Scientist: The target is a SnoaL-like domain-containing protein from Pseudomonadota: MNDLERLSAERACEKIVKQFAIFNDLGELEKLANLFVEDGSFARPLDPENPTVGRSEILAMLEARAPRLSRHIMTNIVIDVEGPDEARGISYVSFLSTTDVEAARPVAAEAQLFVGEYHDRFVRMPEGWRLKSRKGSMTLILNS
The starting minibinder is: MTAKERYRALLVMLAKLILKDEGYPASDEEAADIYDKEIAGKPIIDIADLWVEVREFIKKARQ

Folding the sequences together gives this model.
């Protein structure tokens, strides 16, 4: 794999990491689910040992959440390309939210700032790079 | 500790933090009891779901 191919793969996978956060925060849940392969899996940070398997199952789970206004801020995104069609990633996430979705902005976030990690596996499909799996975990909670 | 026990421990700790923030402070034992009796059977997908359920408990407790 030459350097240009490796850089292109790294860029594509890093974009997916950022798109997951953006689509999640903006309620673009079909676009979020389409970041996964059909049999992909997502383990939520609240329940890292119990993944949801399947693109349609992930979408249904995310649609069932209580309404919220949230921001996921992704940092320390490292993508390791393992081959022409395989990569893995680690990233840190900082997360704030509020259930007060009708308030004028800016609105006060709920008291907890969450800092966690995502551990990702990516595969290259004919249509582009996709998540094979994402496993979240919580590392730190700042309570204000 | 099992995966199920770790999940419960996390949600009990988070419920305790929310209870304190909402002006309904609870001991570790009280927060665990509230979680087991009022919240554990509910779908908690995201922290927002937990906030909703803790607030519903407080509302009911103050009636």
């Amino acid at each position: 794999m030459n350097d240009l191919e490796r850089l292109s793969a790294e860029r594509a996978c890093e974009k997916i990491v950022k798109q997951f956060a953006i689509f999640n925060d903006l309620g673009e849940l079909e676009k979020l689910a389409n970041l996964f392969v059909e049999d992909g899996s997502f383990a939520r940070p609240l329940d890292p040992e119990n993944p949801t398997v399947g693109r349609s199952e992930i979408l249904a789970m995310l649609e069932a959440r209580a309404p919220r206004l949230s921001r996921h801020i992704m940092t320390n995104i490292v993508i390791d390309v393992e081959g022409p069609d395989e990569a893995r990633g680690i990233s840190y996430v900082s997360f704030l939210s509020t259930t007060d979705v009708e308030a004028a902005r800016p609105v006060a976030a709920e008291a907890q700032l969450f800092v966690g990690e995502y551990h990702d596996r990516f595969v290259r499909m004919p249509e582009g790079w996709r998540l094979k799996s994402r496993k979240g975990s919580m590392t730190l909670i700042l309570n204000s | 500790m099992t995966a199920k026990e770790r999940y419960r421990a996390l949600l009990v700790m988070l419920a305790k933090l929310i209870l304190k923030d909402e002006g309904y402070p609870a001991s570790d034992e009280e927060a665990a009891d509230i979680y087991d009796k009022e919240i554990a059977g509910k779908p908690i997908i995201d922290i927002a779901d937990l906030w909703v359920e803790v607030r519903e408990f407080i509302k009911k407790a103050r009636q």

Colleague: All structures and binding outcomes here are computed predictions, not measurements.

Scientist: Do the mutations L17M and D46L reduce the binder's affinity?

Colleague: Yes, predicted affinity falls sharply. In the starting design, our template, binder Leu17 rests against target Asn143, while Asp46, in a binder loop, forms salt bridges with target Arg65 and Arg68. Leucine cannot keep those bridges, but this candidate has no reliable bound structure to show what changes.

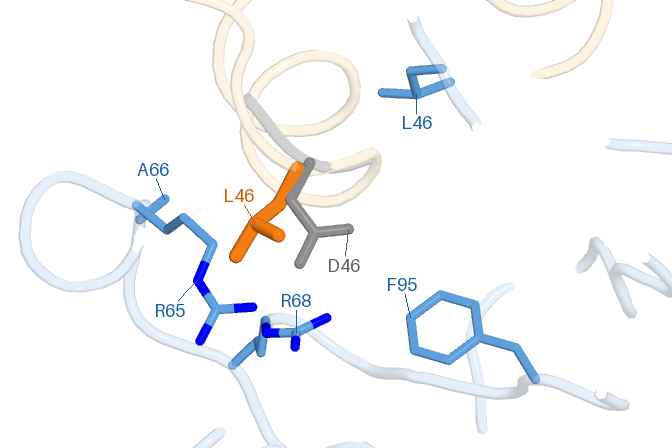
D46L is overlaid on the template near target Arg65 and Arg68, with the old side chain gray, the new orange and the target blue. Throughout, dashed lines are the polar contacts of just the one model drawn; the text goes by what most predictions agree on, which may be fewer bonds.

Scientist: Tell me whether D46W alone gains or loses affinity.

Colleague: It loses a great deal in the prediction, and no clear binding arrangement emerges. Trading a small acid for a bulky, neutral ring probably suits the target's two arginines poorly.

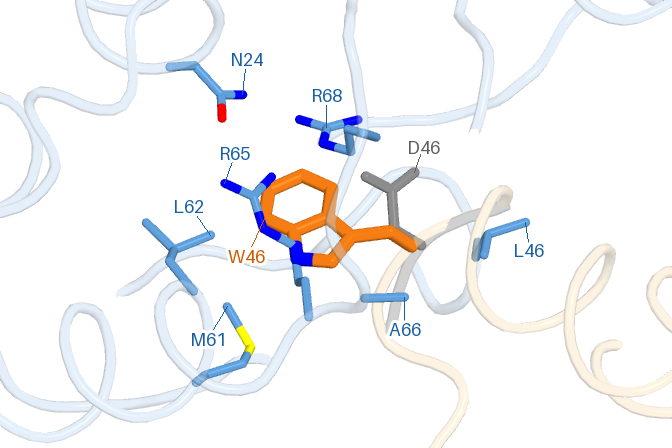
D46W is overlaid on the template near target Met61, Arg65 and Arg68.

Scientist: If L17M and D33K were made, would binding suffer?

Colleague: No, predicted binding improves, and this becomes the template. In the binder's first helix, flexible Met17 keeps target Asn143 and also reaches Ile141, which binder Met13 stops touching. Position 33, in the second helix, has no lasting target contact before or after, so methionine is the likelier contributor, though neither mutation is isolated.

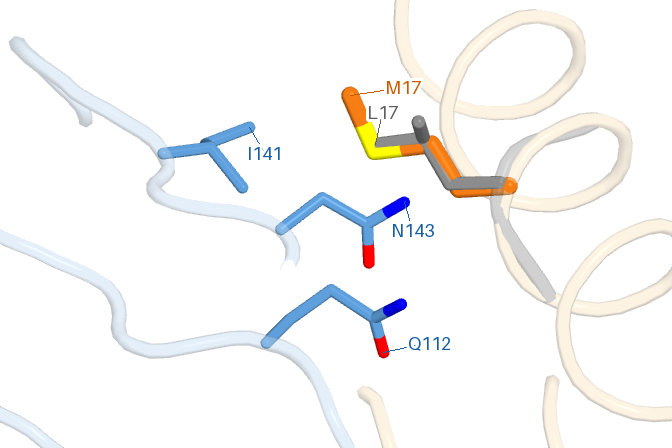
L17M is shown with target Gln112, Ile141 and Asn143.

Scientist: Is R6L with D49S an improvement over the template?

Colleague: No, it's a large predicted step backward, with no dependable placement on the target. In the template, binder Arg6 pairs with target Glu49, and binder Asp49, in the third helix, hydrogen-bonds to the backbone of target Ala66. Leucine lacks the charge and serine is shorter, so either could matter.

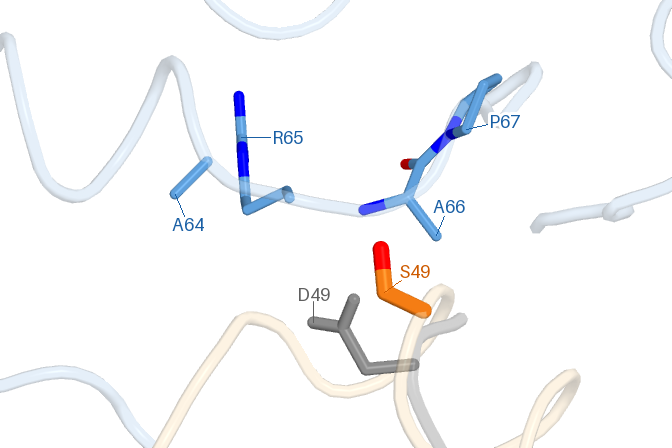
D49S is overlaid on the template near target Arg65 and Ala66.

Scientist: Does D46A with R55L lose or gain affinity relative to the template?

Colleague: It is predicted to lose heavily, leaving the bound structure uncertain. The binder gives up Asp46's salt bridges, along with Arg55's bridge to target Glu110 and hydrogen bond to Thr99. Nonpolar replacements can supply none of these.

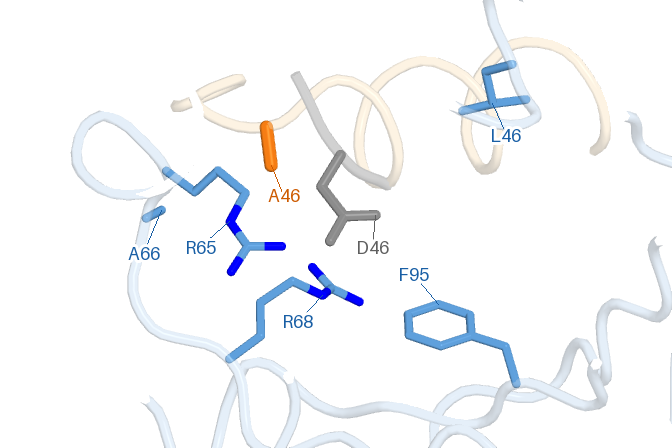
D46A is shown with target Arg65, Arg68 and Phe95.

Scientist: What's the effect of Y7D with W51F?

Colleague: Negative, and strongly so in the prediction. Binder Tyr7 lies against target Leu46 and Asp47, and binder Trp51 against target Glu110. An acid at position 7 might repel Asp47, and phenylalanine offers less surface than tryptophan, but no trustworthy structure confirms either idea.

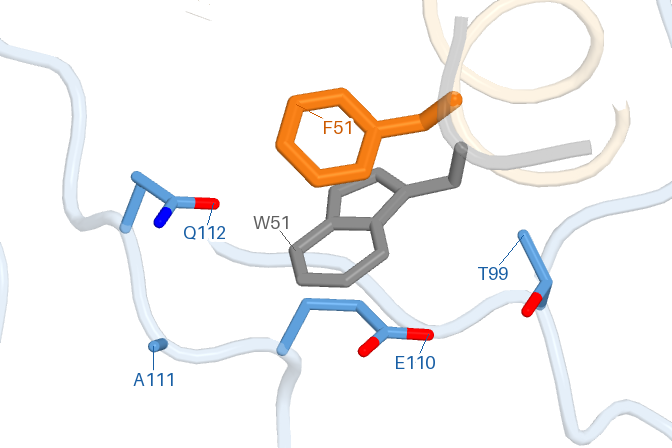
W51F is overlaid on the template near target Glu110 and Gln112.

Scientist: Do D49W and W51D reduce affinity?

Colleague: Yes, computed affinity drops steeply, and the binder's placement is unresolved. Its third helix loses the acid that bonds to target Ala66 and gains one where tryptophan meets target Glu110, possibly causing repulsion.

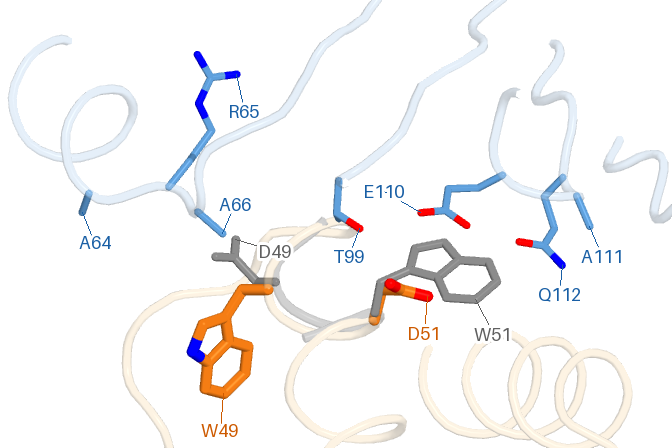
D49W and W51D are overlaid on the template near target Ala66 and Glu110.

Scientist: Tell me whether Y7H with I44T gains or loses affinity.

Colleague: It loses predicted affinity. Binder His7 still touches target Asp47, but exchanges tyrosine's packing against target Leu46 for a hydrogen bond to that residue's backbone. In the binder loop, Thr44 preserves the backbone hydrogen bond to target Arg44. Both mutations shed nonpolar surface, which may be the cost.

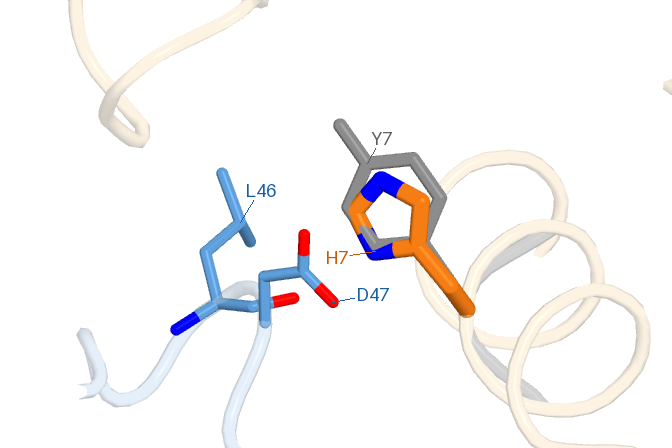
Y7H is shown with target Leu46 and Asp47.

Scientist: If W51R were made, would binding suffer?

Colleague: No, binding is expected to improve, and the mutation joins the template. Binder Arg51 lies against target Glu110 as tryptophan does, and adds hydrogen bonds to target Ser97 and Gln112. A long, positive hydrogen-bond donor seems to suit this polar, acidic patch.

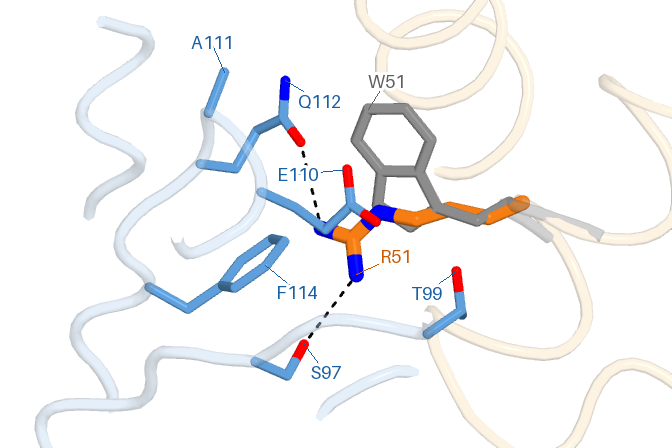
W51R is shown with target Ser97, Glu110 and Gln112.

Scientist: Is L10Y with D21E an improvement?

Colleague: No, it's a predicted step backward. Binder Tyr10 touches target Leu46 and Met138, as leucine does. Binder Glu21 keeps a hydrogen bond to target Gln112 and engages Ala111, but brings its charge near target Glu110. Binder Arg51 gains a salt bridge to Glu110 and loses its bond to Ser97. Repulsion or tyrosine's bulk may outweigh the added contacts.

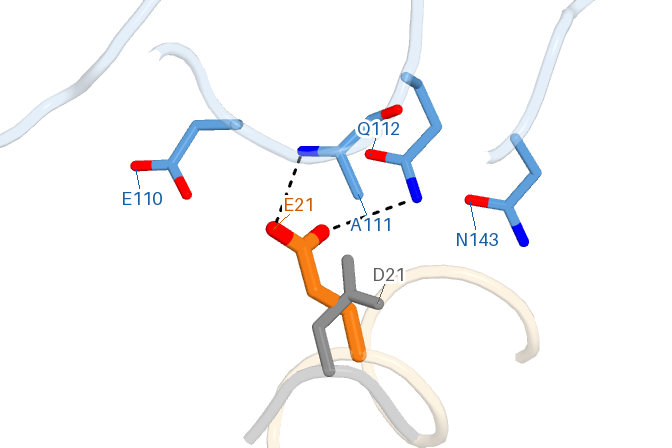
D21E is shown with target Glu110, Ala111 and Gln112.

Scientist: Does K20E lose or gain affinity relative to the template?

Colleague: Neither, by prediction, so the template stays. This first-helix position makes no persistent target contact with either charge. Elsewhere, binder Arg51 trades target Ser97 for a salt bridge with Glu110, and binder Glu22 is no longer near that acid, with little net effect.

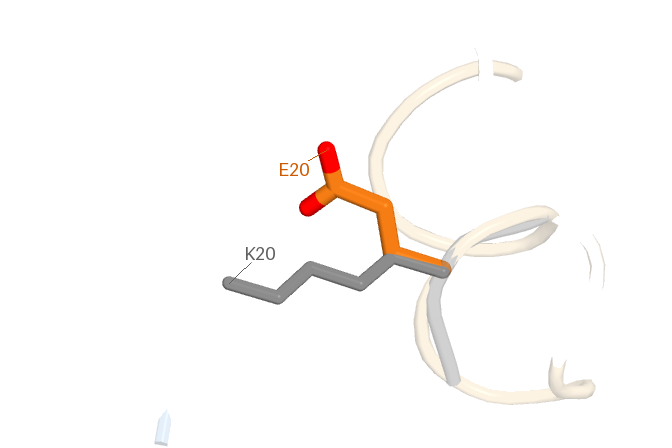
K20E is shown with no target residue close enough to draw.

Scientist: What's the effect of L10I with D46P?

Colleague: Negative, by a wide predicted margin, with no credible bound structure. Proline removes the charge facing target Arg65 and Arg68 and may distort the binder loop. Isoleucine's different branching could also disturb packing against target Leu46 and Met138.

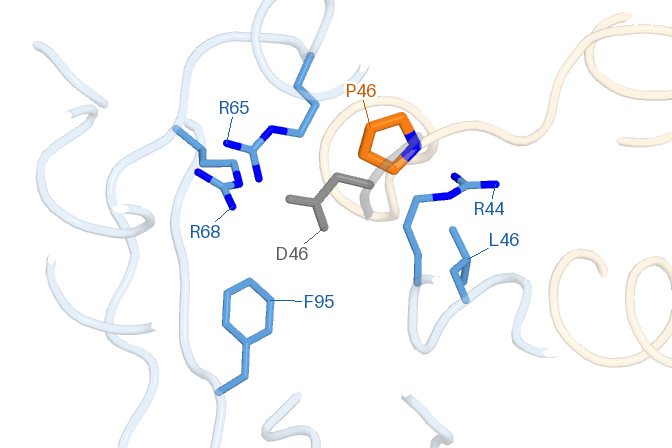
D46P is overlaid on the template near target Arg65 and Arg68.

Scientist: Does A48D reduce affinity?

Colleague: No, modelled affinity holds about steady, and the template is unchanged. In the binder's third helix, Asp48 keeps alanine's contact with target Arg68, reaches Thr99 and hydrogen-bonds to Ser97. Its closeness to negatively charged target Glu110 may cancel those gains.

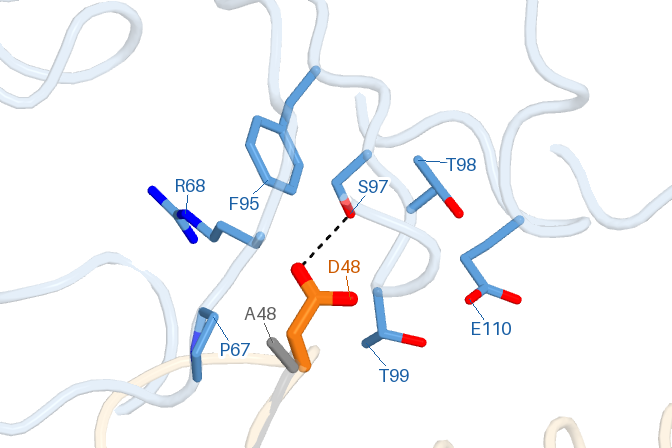
A48D is shown with target Arg68, Ser97, Thr99 and Glu110.

Scientist: Tell me whether L11E with R51L gains or loses affinity.

Colleague: It loses affinity in the prediction. Binder Leu11 touches target Leu46, whereas glutamate finds no stable partner. Binder Leu51 rests against target Thr99 and Glu110 but cannot make arginine's hydrogen bonds. Lost nonpolar packing and lost polar bonding could both contribute.

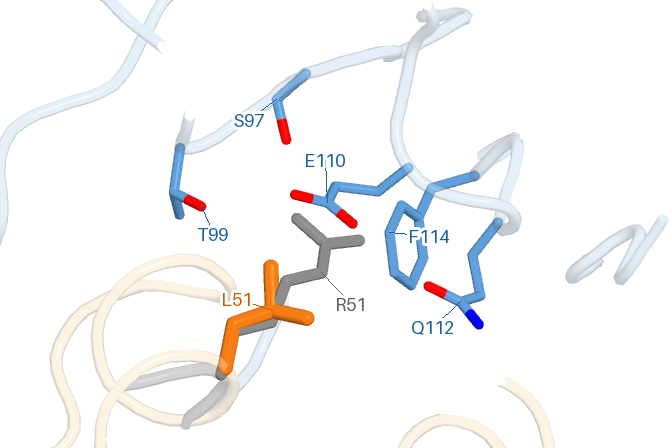
R51L is shown with target Ser97, Thr99, Glu110 and Gln112.

Scientist: If D46E and I47L were made, would binding suffer?

Colleague: Yes, predicted binding suffers. Binder Glu46 retains the bridges to target Arg65 and Arg68. However, binder Ile47 sits against target Phe95 and Phe114, while leucine only grazes target Leu46 and Gln112. That suggests shape matters at this aromatic patch, although the longer acid may share the blame.

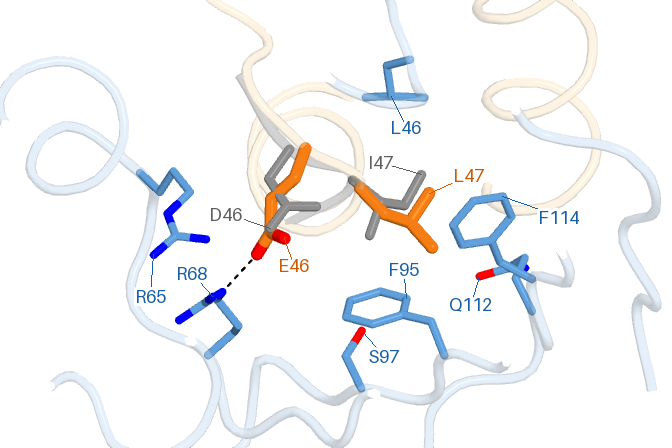
D46E and I47L are shown with target Arg65, Arg68, Phe95 and Phe114.

Scientist: Is D46G with A48D an improvement?

Colleague: No, it's predicted to be on par, so neither is kept. Binder Gly46 loses the salt bridges and only brushes target Arg44 and Leu46, while binder Ile47 loses target Phe95. Binder Asp48 again meets target Arg68, Ser97 and Thr99, and binder Asp49 now touches target Arg65. Those acids may compensate, so the bridges from position 46 are not always essential.

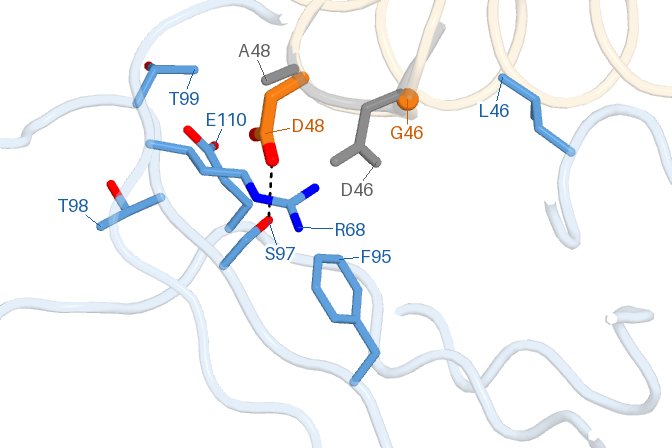
D46G and A48D are shown with target Leu46, Arg68 and Ser97.

Scientist: Does L10R with A48D lose or gain affinity relative to the template?

Colleague: It gains predicted affinity, and both mutations are kept. Binder Arg10 replaces leucine's packing with a hydrogen bond to target Leu46's backbone and a contact with target Pro48, while binder Leu14 takes over target Met138. Binder Asp48 repeats its earlier contacts, and binder Asp21 loses its bond to target Gln112 and sits near Glu110. Since A48D alone is neutral, L10R appears to drive the gain, at least alongside Asp48.

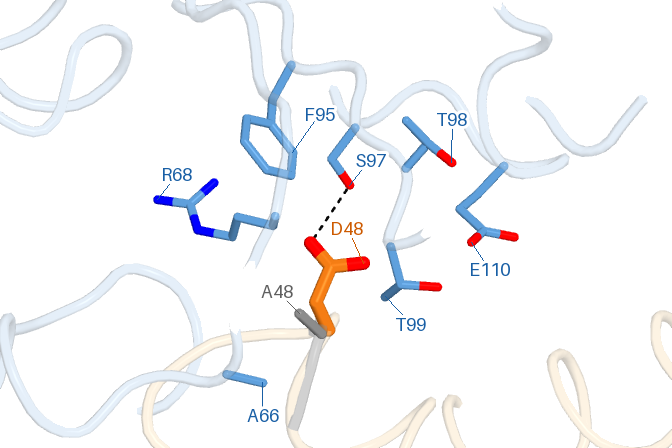
A48D is shown with target Arg68, Ser97, Thr99 and Glu110.

Scientist: Which candidate is best overall?

Colleague: This last one, carrying L10R, L17M, D33K, A48D and W51R, is predicted to bind far better than the start, with a confidently modelled interface: MTAKERYRARLVMLAKMILKDEGYPASDEEAAKIYDKEIAGKPIIDIDDLRVEVREFIKKARQ

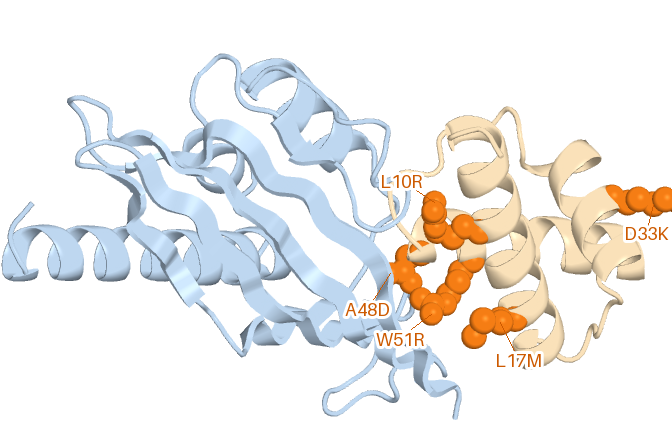
The final complex shows the target in pale blue and the binder in pale orange, with mutated side chains as orange spheres.

Scientist: What does this target want from a binder?

Colleague: The predictions favor acids at binder positions 46 and 49, facing target Arg65, Arg68 and the Ala66 backbone, with binder Ile47 against target Phe95 and Phe114. Binder Arg51 and Arg55 supply hydrogen bonds and positive charge around target Ser97, Thr99, Glu110 and Gln112.

Along the binder's first helix, they favor Arg6 opposite target Glu49, Arg10 reaching the target backbone, Tyr7 and Leu11 covering target Leu46, and nonpolar Leu14 and Met17 against target Met138 and Ile141, respectively.

They argue against a bulky neutral residue or proline at binder position 46, though glycine is tolerated alongside Asp48. Acids at binder positions 7 and 11, or side chains unable to donate hydrogen bonds at 51, also look risky, although that evidence, like proline's, comes from paired mutations.